# Reading a Minibinder Interface on a DUF4154 Domain, Swap by Swap

The target is a DUF4154 domain-containing protein from Pseudothauera, and the binder is a 65-residue, three-helix minibinder.

Target sequence: MPAHLRPSVLLAALAAAAANAADAPAPVDERALQLPRIVLGIVAYARWPQPLPGYRLCIAGEAAELDALLNVPAAVGERPLEARRIDLDDDGAIPPACDIIYLGRGTAPQARRSLYAAAAGQPVLTISTVDGECAEGSQFCLRVPPVPGTPTLLLNLDAISRGAVRVNPRVLQITRSLEDGR

Starting binder sequence: MENSNQIVLPIFELLDSLPKEEREEKLKQIYEEMMKHPKKLGLTEEQIYSIYNFLMEWIEDKKRN

This is the structural model for those sequences.
Amino acid sequence: MPAHLRPSVLLAALAAAAANAADAPAPVDERALQLPRIVLGIVAYARWPQPLPGYRLCIAGEAAELDALLNVPAAVGERPLEARRIDLDDDGAIPPACDIIYLGRGTAPQARRSLYAAAAGQPVLTISTVDGECAEGSQFCLRVPPVPGTPTLLLNLDAISRGAVRVNPRVLQITRSLEDGR
Amino acid sequence: MENSNQIVLPIFELLDSLPKEEREEKLKQIYEEMMKHPKKLGLTEEQIYSIYNFLMEWIEDKKRN
Repeated sequence: MPAHLRPSVLLAALAAAAANAADAPAPVDERALQLPRIVLGIVAYARWPQPLPGYRLCIAGEAAELDALLNVPAAVGERPLEARRIDLDDDGAIPPACDIIYLGRGTAPQARRSLYAAAAGQPVLTISTVDGECAEGSQFCLRVPPVPGTPTLLLNLDAISRGAVRVNPRVLQITRSLEDGR
Repeated sequence: MENSNQIVLPIFELLDSLPKEEREEKLKQIYEEMMKHPKKLGLTEEQIYSIYNFLMEWIEDKKRN
């Protein structure tokens, strides 16, 4: 048995198994947290008309960039954020139990248009990754470039105004810190 | 949409640097100046109003919170 392979790697694994307090999850890859952090940041700068005990994030379509939020508990400040997948209906109803709706690739354009119409006046925040001009009616849009690259955040000010969620303009600084030239 | 977003942040940063009681009047002055020459900014009058309204909503929200 090669002793040089055992002491450092195997001892750490065995110590983690023997010490239950040391079974913390492995660090998440920094790239895997990029879009989750932006989404959590948007939520941190948003205020619902009724205080929420926690945030319910509903994800429609392809959104592998948010897998960390589906797999690992998250919070914004002291409030939990729980993510789940949904299917959009073409009939325009706001999906139940959603405070934030994230629209990924493969969502039908008609379903998105119906959602934006239904969201007017409602306490629901919308984020789209499929509207590069942020003109369809989503309140927030993310341009996610091919790797490598920094996402761009766009706001549709009129869509935000028509909704019931208030937005702190400081949210526009989120992607600036990612692009600060470090 | 990108042009109006690019202009919001510097105006917000200016307003945020002011005492709360001065923000509303400063934003009105900025709005009036932008409306004099919207094409120099690459904006429509509707976009300028959207910026004004968005920032005014923030000002009003900070008064209550």

The site combines a greasy surface with a basic rim. Target residues Leu154, Leu155, Leu157, Ile160, Val167, Pro169 and Leu172 supply the grease, while Arg47, Arg166, Arg170 and Arg176 supply positive charge. The binder covers it with helices 1 and 3. From helix 1, Asn5, Val8, Leu9 and Phe12 face the target, with Glu13 and Asp16 pairing with arginines. From helix 3, Phe54, Leu55 and Trp58 cover the greasy part, and Asp61 pairs with Arg47.

Every structure here is modelled, and every shift in binding reflects how a structure prediction model rated that variant's interface; nothing was measured.

## Round 1: Glu2Trp + Val8Met + Leu55Ile

On helix 1, Glu2 formed a salt bridge with the target's Arg143 and lay against Leu154, while Val8 touched Leu172. On helix 3, Leu55 sat on Pro169. The triple swap is computed to be neutral, so the starting design remained the current lead. Met8 reached both Leu157 and Leu172, but Trp2 only grazed Leu157 and Ile55 lost steady contact. Asn5 and Asn53 also gave up some contacts. Perhaps the added grease at position 8 offset the lost charge pair.

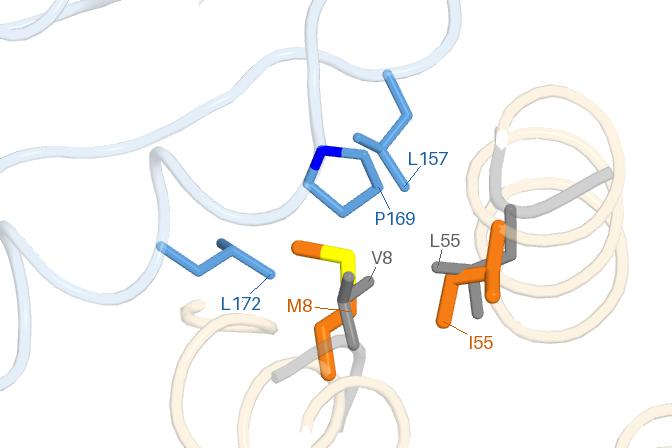
Close-up of Val8Met and Leu55Ile near target residues Leu157, Pro169 and Leu172, with the old side chains gray, the new ones orange and the target's residues blue. These views use one predicted model apiece and draw its polar contacts as dashes; the description keeps to bonds found in a majority of the models.

## Round 2: Met1Phe + Ser50Asn

Met1, in the loop before helix 1, rested on the target's Cys134 and Asn156. Ser50, on helix 3, touched Leu157 and hydrogen-bonded to Asp158. This pair is predicted to bind about as tightly as the starting design, which stayed in the lead. Phe1 shifted onto Leu157 and its backbone hydrogen-bonded with that of Leu155. Asn50 kept Leu157 but lost the bond to Asp158, and the side chains of Asn5 and Asn53 each lost a hydrogen bond. New greasy contact may have balanced lost polar contact.

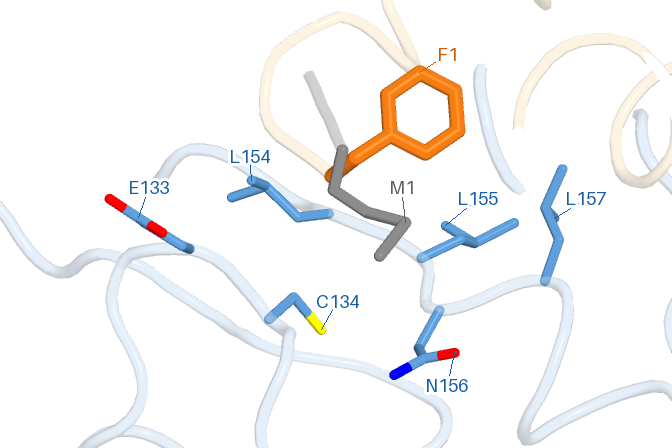
Close-up of Met1Phe near target residues Cys134, Leu155, Asn156 and Leu157.

## Round 3: Asn53Asp + Phe54Arg

These neighbors sit on helix 3. Asn53 hydrogen-bonded to the target's Ser161, and Phe54 filled a greasy patch made by Leu157, Ile160, Val167 and Pro169. The double swap is predicted to bind far more weakly, and the starting design was kept. The model could not place the variant reliably, so its new contacts can't be read. A likely reason is that a charged arginine suits that greasy patch poorly, though the two swaps were not separated.

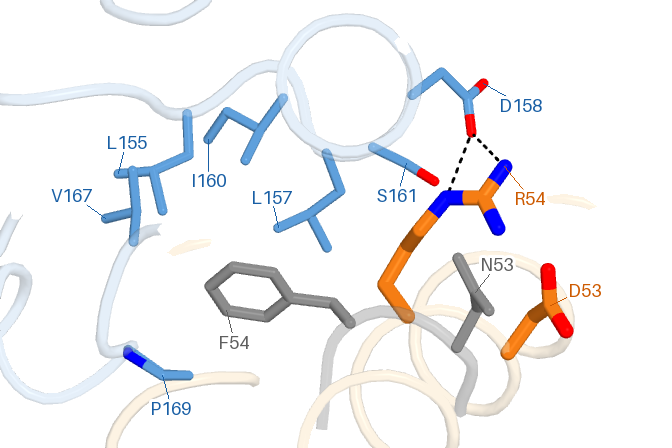
Close-up of Asn53Asp and Phe54Arg near target residues Leu157, Ile160, Ser161, Val167 and Pro169.

## Round 4: Val8Phe + Phe12Gln

Both positions are on helix 1: Val8 touched the target's Leu172, and Phe12 covered Pro169 and Arg170. Moving the aromatic ring from position 12 to position 8 is computed to be strongly unfavorable, leaving the lead unchanged. No trustworthy placement emerged. Polar glutamine probably makes a poor replacement for phenylalanine against Pro169, but Val8Phe may share the blame.

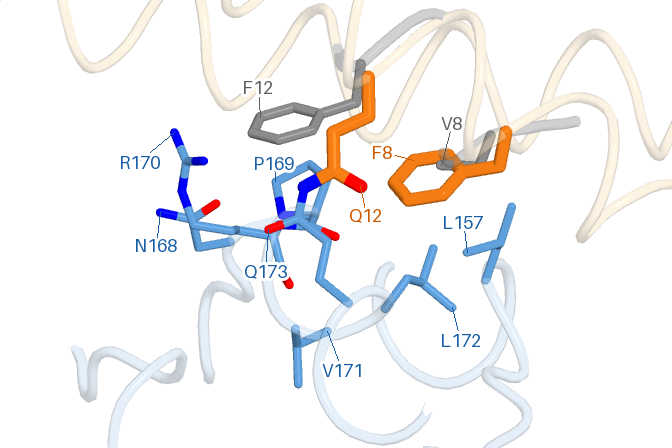
Close-up of Val8Phe and Phe12Gln, laid onto the earlier design's pose, near target residues Leu157, Pro169, Arg170 and Leu172.

## Round 5: Phe12Tyr + Glu13Asp + Asn65Met

Phe12 again covered the target's Pro169 and Arg170. Beside it on helix 1, Glu13 hydrogen-bonded to Gln173 and formed a salt bridge with Arg176. Asn65, at the tail, only brushed Arg47. The combination is predicted to bind far more weakly than the starting design, which held its place. Yet Tyr12 kept both contacts and added a hydrogen bond to Arg170, and Asp13 kept its salt bridge, losing only the bond to Gln173. Met65 still just brushed Arg47. These contacts don't explain so large a drop.

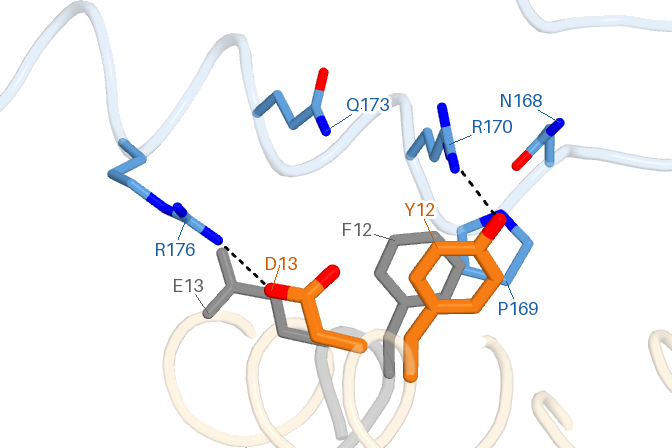
Close-up of Phe12Tyr and Glu13Asp near target residues Pro169, Arg170, Gln173 and Arg176.

## Round 6: Glu2Val + Leu9Phe + Leu55Trp

Glu2 paired with the target's Arg143 and touched Leu154. Leu9, one helix 1 turn before Phe12's neighbor Glu13, lay across Leu172, Gln173 and Arg176, and Leu55 on helix 3 sat on Pro169. Together these swaps are computed to be strongly unfavorable, and the starting design stayed on as the lead. The pose was too uncertain to show new contacts. Glu2Val removes a charge that had a partner, which may have contributed, but three simultaneous changes hide the main cause.

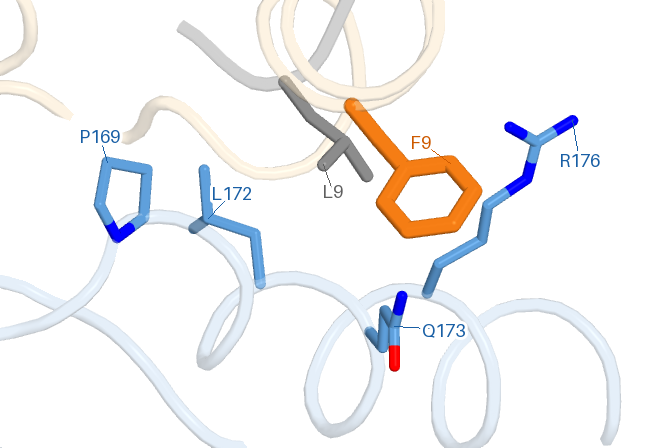
Close-up of Leu9Phe near target residues Pro169, Leu172, Gln173 and Arg176.

## Round 7: Asn5Met + Phe12Gln

Asn5, near the start of helix 1, touched the target's Leu154, Leu155 and Leu172, and its side chain hydrogen-bonded to the backbone of Leu155. Phe12 covered Pro169 and Arg170. The variant is predicted to bind far more weakly, so the lead did not change. Again the model gave no dependable placement. Methionine can't replace asparagine's side-chain hydrogen bond, and glutamine is a polar stand-in for an aromatic ring; either loss could matter.

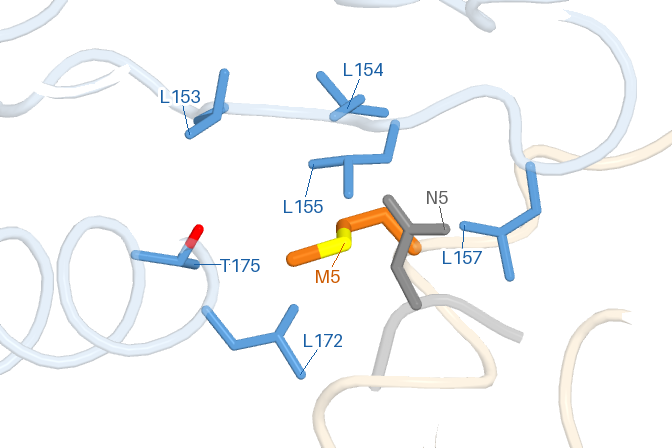
Close-up of Asn5Met near target residues Leu154, Leu155 and Leu172.

## Round 8: Val8Phe + Phe54Leu

Val8 touched the target's Leu172 from helix 1, while Phe54 on helix 3 spanned Leu157, Ile160, Val167 and Pro169. This exchange is computed to be strongly unfavorable, and the starting design was retained. Phe8 did gain ground, reaching Leu157, Pro169 and Leu172. Leu54, however, kept only Leu157 and Ile160, while Leu9 lost Arg176 and Leu55 lost Pro169. Leucine is smaller than phenylalanine and probably covered the helix 3 patch less fully.

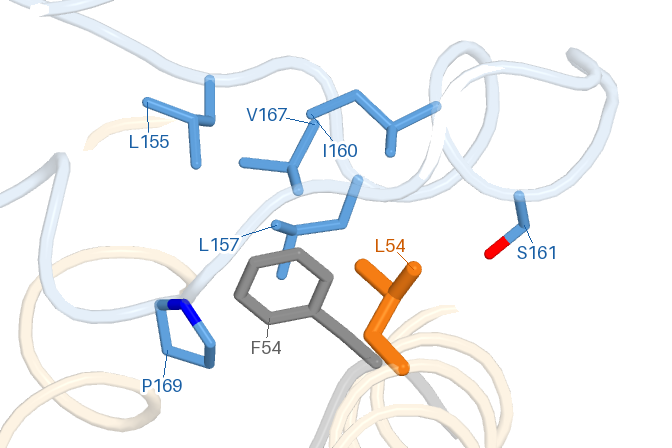
Close-up of Phe54Leu near target residues Leu157, Ile160, Val167 and Pro169.

## Round 9: Met1His + Leu9Trp

Met1 rested on the target's Cys134 and Asn156, and Leu9 on Leu172, Gln173 and Arg176. The pair is predicted to bind more tightly than the starting design, and both swaps were carried forward as the current lead. His1 kept its neighbors and added a side-chain hydrogen bond to the backbone of Cys134. Trp9 kept all of its contacts and added Arg170, although Asn53 lost its bond to Ser161. A large aromatic side chain probably covers this mixed surface better than leucine, but the share owed to each swap is unknown.

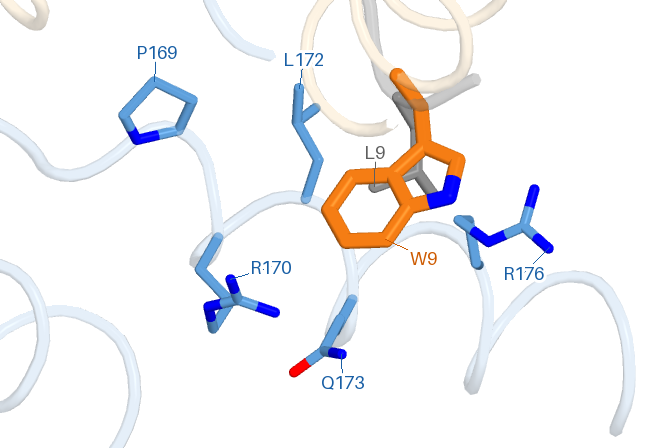
Close-up of Leu9Trp near target residues Arg170, Leu172, Gln173 and Arg176.

## Round 10: Trp9Tyr + Phe54Tyr

In the new lead, Trp9 lay across the target's Arg170, Leu172, Gln173 and Arg176, while Phe54 still held Leu157, Ile160, Val167 and Pro169. Placing tyrosine at both positions is computed to be neutral, so the Round 9 design stayed in front. Tyr9 kept every contact and gained a hydrogen bond to Gln173. Tyr54 stopped packing against Val167 but hydrogen-bonded to its backbone. Tyrosine is both aromatic and polar, which may be why the gains and losses roughly cancelled.

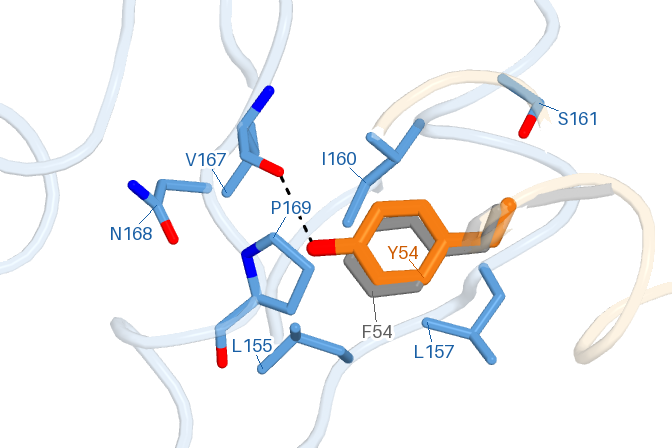
Close-up of Phe54Tyr near target residues Leu157, Ile160, Val167 and Pro169.

## Round 11: Ser4Trp + Val8Ile + Ser50Lys

Ser4 on helix 1 grazed the target's Leu157, Val8 touched Leu172, and Ser50 on helix 3 only skimmed Leu157 and Asp158. The triple swap is predicted to bind more weakly than the Round 9 design, which kept the lead. Locally, each new residue seemed to gain: Trp4 settled on Leu157, Ile8 touched Leu157 and Leu172, and Lys50 formed a salt bridge with Asp158. Meanwhile His1 left Cys134 for Glu133, and Asn5 stopped touching Leu155. The added bulk may have disturbed those established contacts.

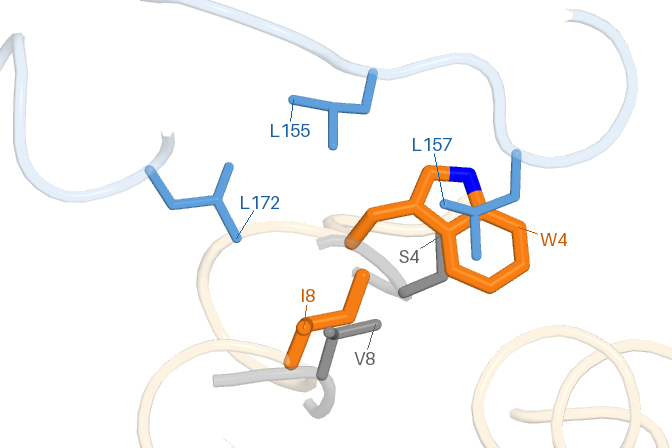
Close-up of Ser4Trp and Val8Ile near target residues Leu155, Leu157 and Leu172.

## Round 12: Ile51Phe + Phe54Arg

Ile51 on helix 3 made only slight contact with the target's Leu157, whereas Phe54 covered Leu157, Ile160, Val167 and Pro169. The two swaps are computed to be strongly unfavorable, and the Round 9 design remained the lead. The variant's position was not predicted with confidence. As in Round 3, placing arginine's charge against a greasy patch is a plausible cause, with the contribution of Phe51 unresolved.

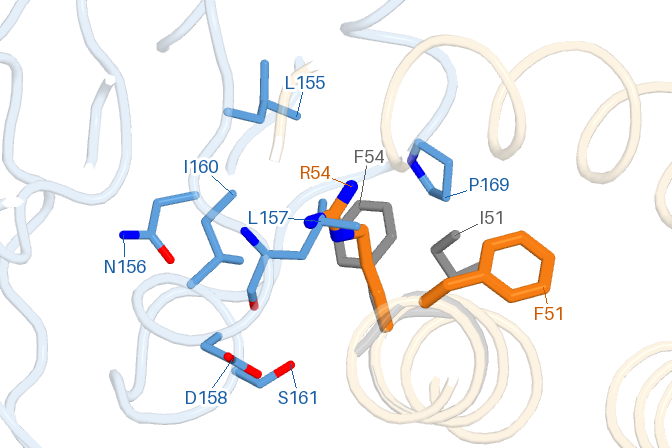
Close-up of Ile51Phe and Phe54Arg, laid onto the earlier design's pose, near target residues Leu157, Ile160 and Pro169.

## Round 13: His1Met + Asn5Thr

His1 hydrogen-bonded to the backbone of the target's Cys134 and touched Asn156. Asn5 hydrogen-bonded to the backbone of Leu155 and rested on Leu155 and Leu172. This pair, which restored the original Met1, is predicted to bind more weakly, so the lead stood. Met1 made no lasting contact, and Thr5 touched Leu172 and Thr175 without asparagine's hydrogen bond. The binder's Arg64 also came near the target's Arg47, a like charge. Lost polar contacts are the likeliest reason, but the two positions can't be separated.

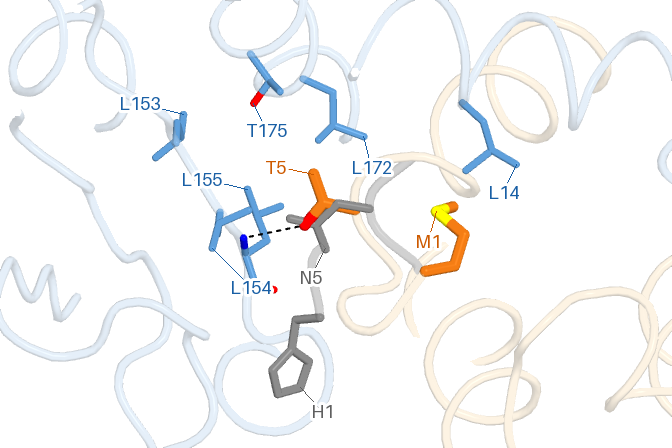
Close-up of His1Met and Asn5Thr, with the old binder laid onto the new pose, near target residues Leu155, Leu172 and Thr175.

## Round 14: Phe12Gln + Asp61Gln

Phe12 covered the target's Pro169 and Arg170 from helix 1, and Asp61 formed a salt bridge with Arg47 from helix 3. The double swap is computed to be strongly unfavorable, and the Round 9 design was kept. The model did not settle on a reliable pose. One swap removes an aromatic ring and the other a negative charge facing an arginine, so either or both could be responsible.

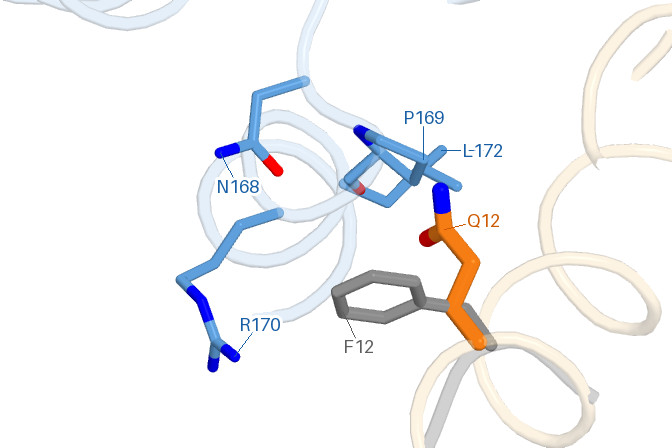
Close-up of Phe12Gln, laid onto the earlier design's pose, near target residues Pro169, Arg170 and Leu172.

## Round 15: Glu2Arg + Phe54Lys + Leu55Lys

In the current lead, Glu2 touched the target's Leu154 but no longer paired with Arg143. Phe54 held its four-residue patch, and Leu55 sat on Pro169. These three swaps to basic residues are predicted to bind far more weakly, leaving the Round 9 design in place. New contacts could not be assigned with any confidence. Adding positive charge to a site that is greasy and already rich in arginine is a likely problem, though no single lysine or arginine can be blamed.

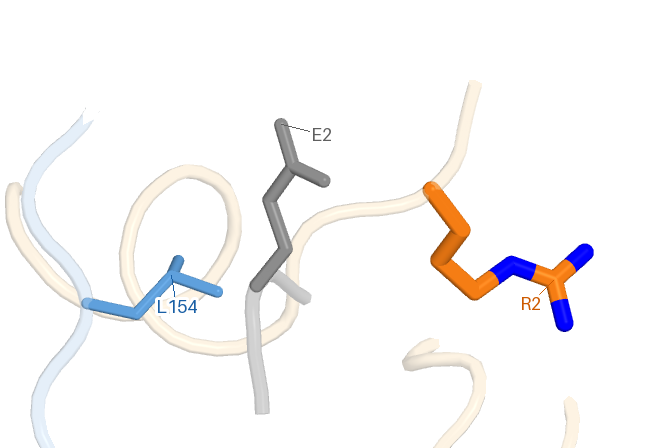
Close-up of Glu2Arg, laid onto the earlier design's pose, near target residue Leu154.

## Round 16: Val8Ala + Met35Leu + Phe54Tyr

Val8 touched the target's Leu172, Met35 on helix 2 had no steady target contact, and Phe54 covered Leu157, Ile160, Val167 and Pro169. The combination is computed to be favorable, and all three swaps joined the current lead. Ala8 barely met Leu157 and Leu172, and Leu35 still touched nothing on the target. Tyr54 kept all four of phenylalanine's contacts and added a side-chain hydrogen bond to the backbone of Val167. That extra polar contact may have helped, but the effects of the three swaps were not isolated.

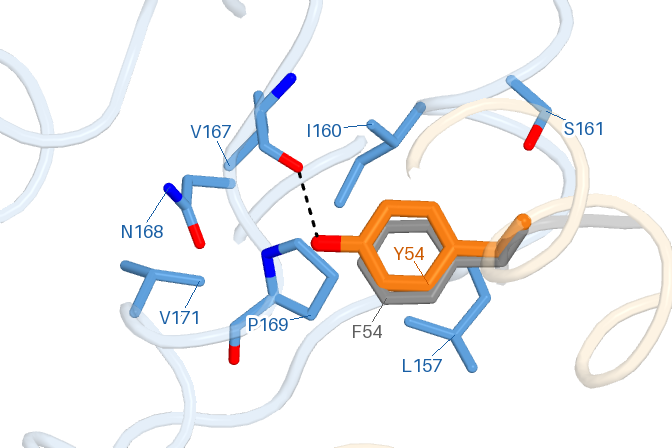
Close-up of Phe54Tyr near target residues Leu157, Ile160, Val167 and Pro169.

## Round 17: Asn5Thr + Trp9Leu + Glu60Lys

Asn5 hydrogen-bonded to the backbone of the target's Leu155 and touched Leu155 and Leu172. Trp9 spanned Arg170, Leu172, Gln173 and Arg176, and Glu60 on helix 3 had no steady contact. The variant is predicted to bind far more weakly, and the Round 16 design kept the lead. Thr5 and Leu9 each held only Leu172, and His1 lost all its contacts. Ser50 and Trp58 gained a few, evidently without making up the difference. Smaller side chains at positions 5 and 9 probably covered less of the target, while the effect of Lys60 is unclear.

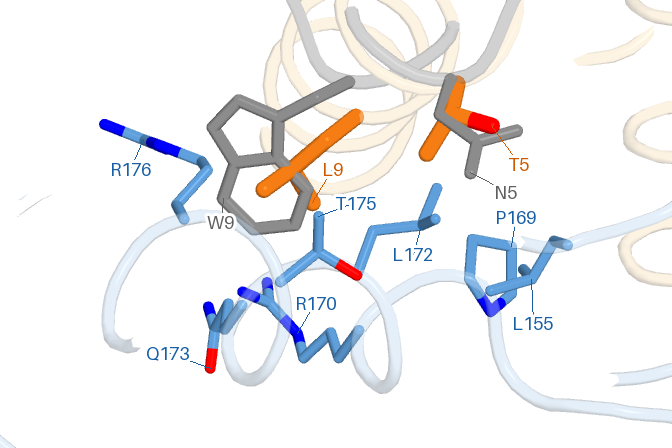
Close-up of Asn5Thr and Trp9Leu near target residues Leu155, Arg170, Leu172, Gln173 and Arg176.

## The design that finished in front

The Round 16 design was the overall best, and it is predicted to bind more tightly than the starting design. It carries Met1His, Val8Ala, Leu9Trp, Met35Leu and Phe54Tyr.

Final binder sequence: HENSNQIAWPIFELLDSLPKEEREEKLKQIYEEMLKHPKKLGLTEEQIYSIYNYLMEWIEDKKRN

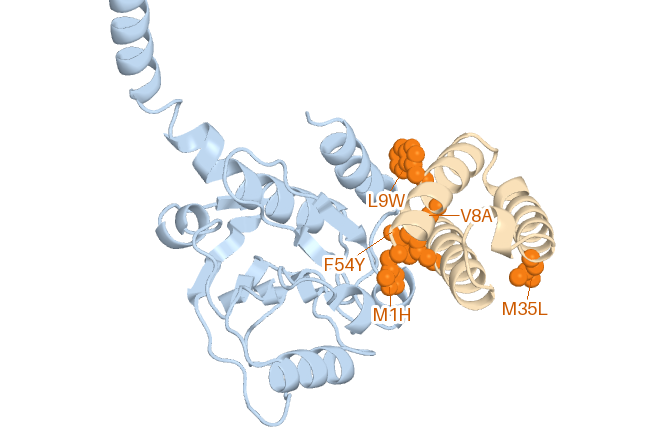
The whole final complex, with the target pale blue, the binder pale orange and the side chains that differ from the start shown as orange spheres.

## What this target wants from a binder

The predictions favor an aromatic side chain at position 54, over the target's Leu157, Ile160, Val167 and Pro169. Phenylalanine and tyrosine both served there, while every variant with leucine, lysine or arginine fell far behind, always alongside other swaps. Position 12 appears to want phenylalanine against Pro169 and Arg170. Glutamine failed in three different pairings, and the one variant with tyrosine also did badly, for reasons its contacts don't show.

At position 9, tryptophan or tyrosine looks suitable across Arg170, Leu172, Gln173 and Arg176. Leucine worked in the starting design but featured in a large loss when restored later, and phenylalanine appeared only in a failed triple. Asparagine is the safest choice at position 5, where its side chain can bond to the backbone of Leu155; variants with methionine or threonine all lost ground. Histidine at position 1 is promising near Cys134, though never tested alone.

Position 8 needs no bulk. Alanine was part of the best design and methionine was tolerated, while variants with isoleucine or phenylalanine did worse. Leucine at position 55 is worth keeping on Pro169: isoleucine was tolerated, but variants with tryptophan or lysine failed.

The arginine-rich rim favors acids. Asp16 pairs with Arg170 and Asp61 with Arg47, though Asp16 was never varied and Asp61 only alongside Phe12Gln. The main things to avoid are positive charge on the greasy patch, polar replacements for Phe12, and bulk added for its own sake. Arg64, which sits near the target's Arg166, is an untested candidate for change.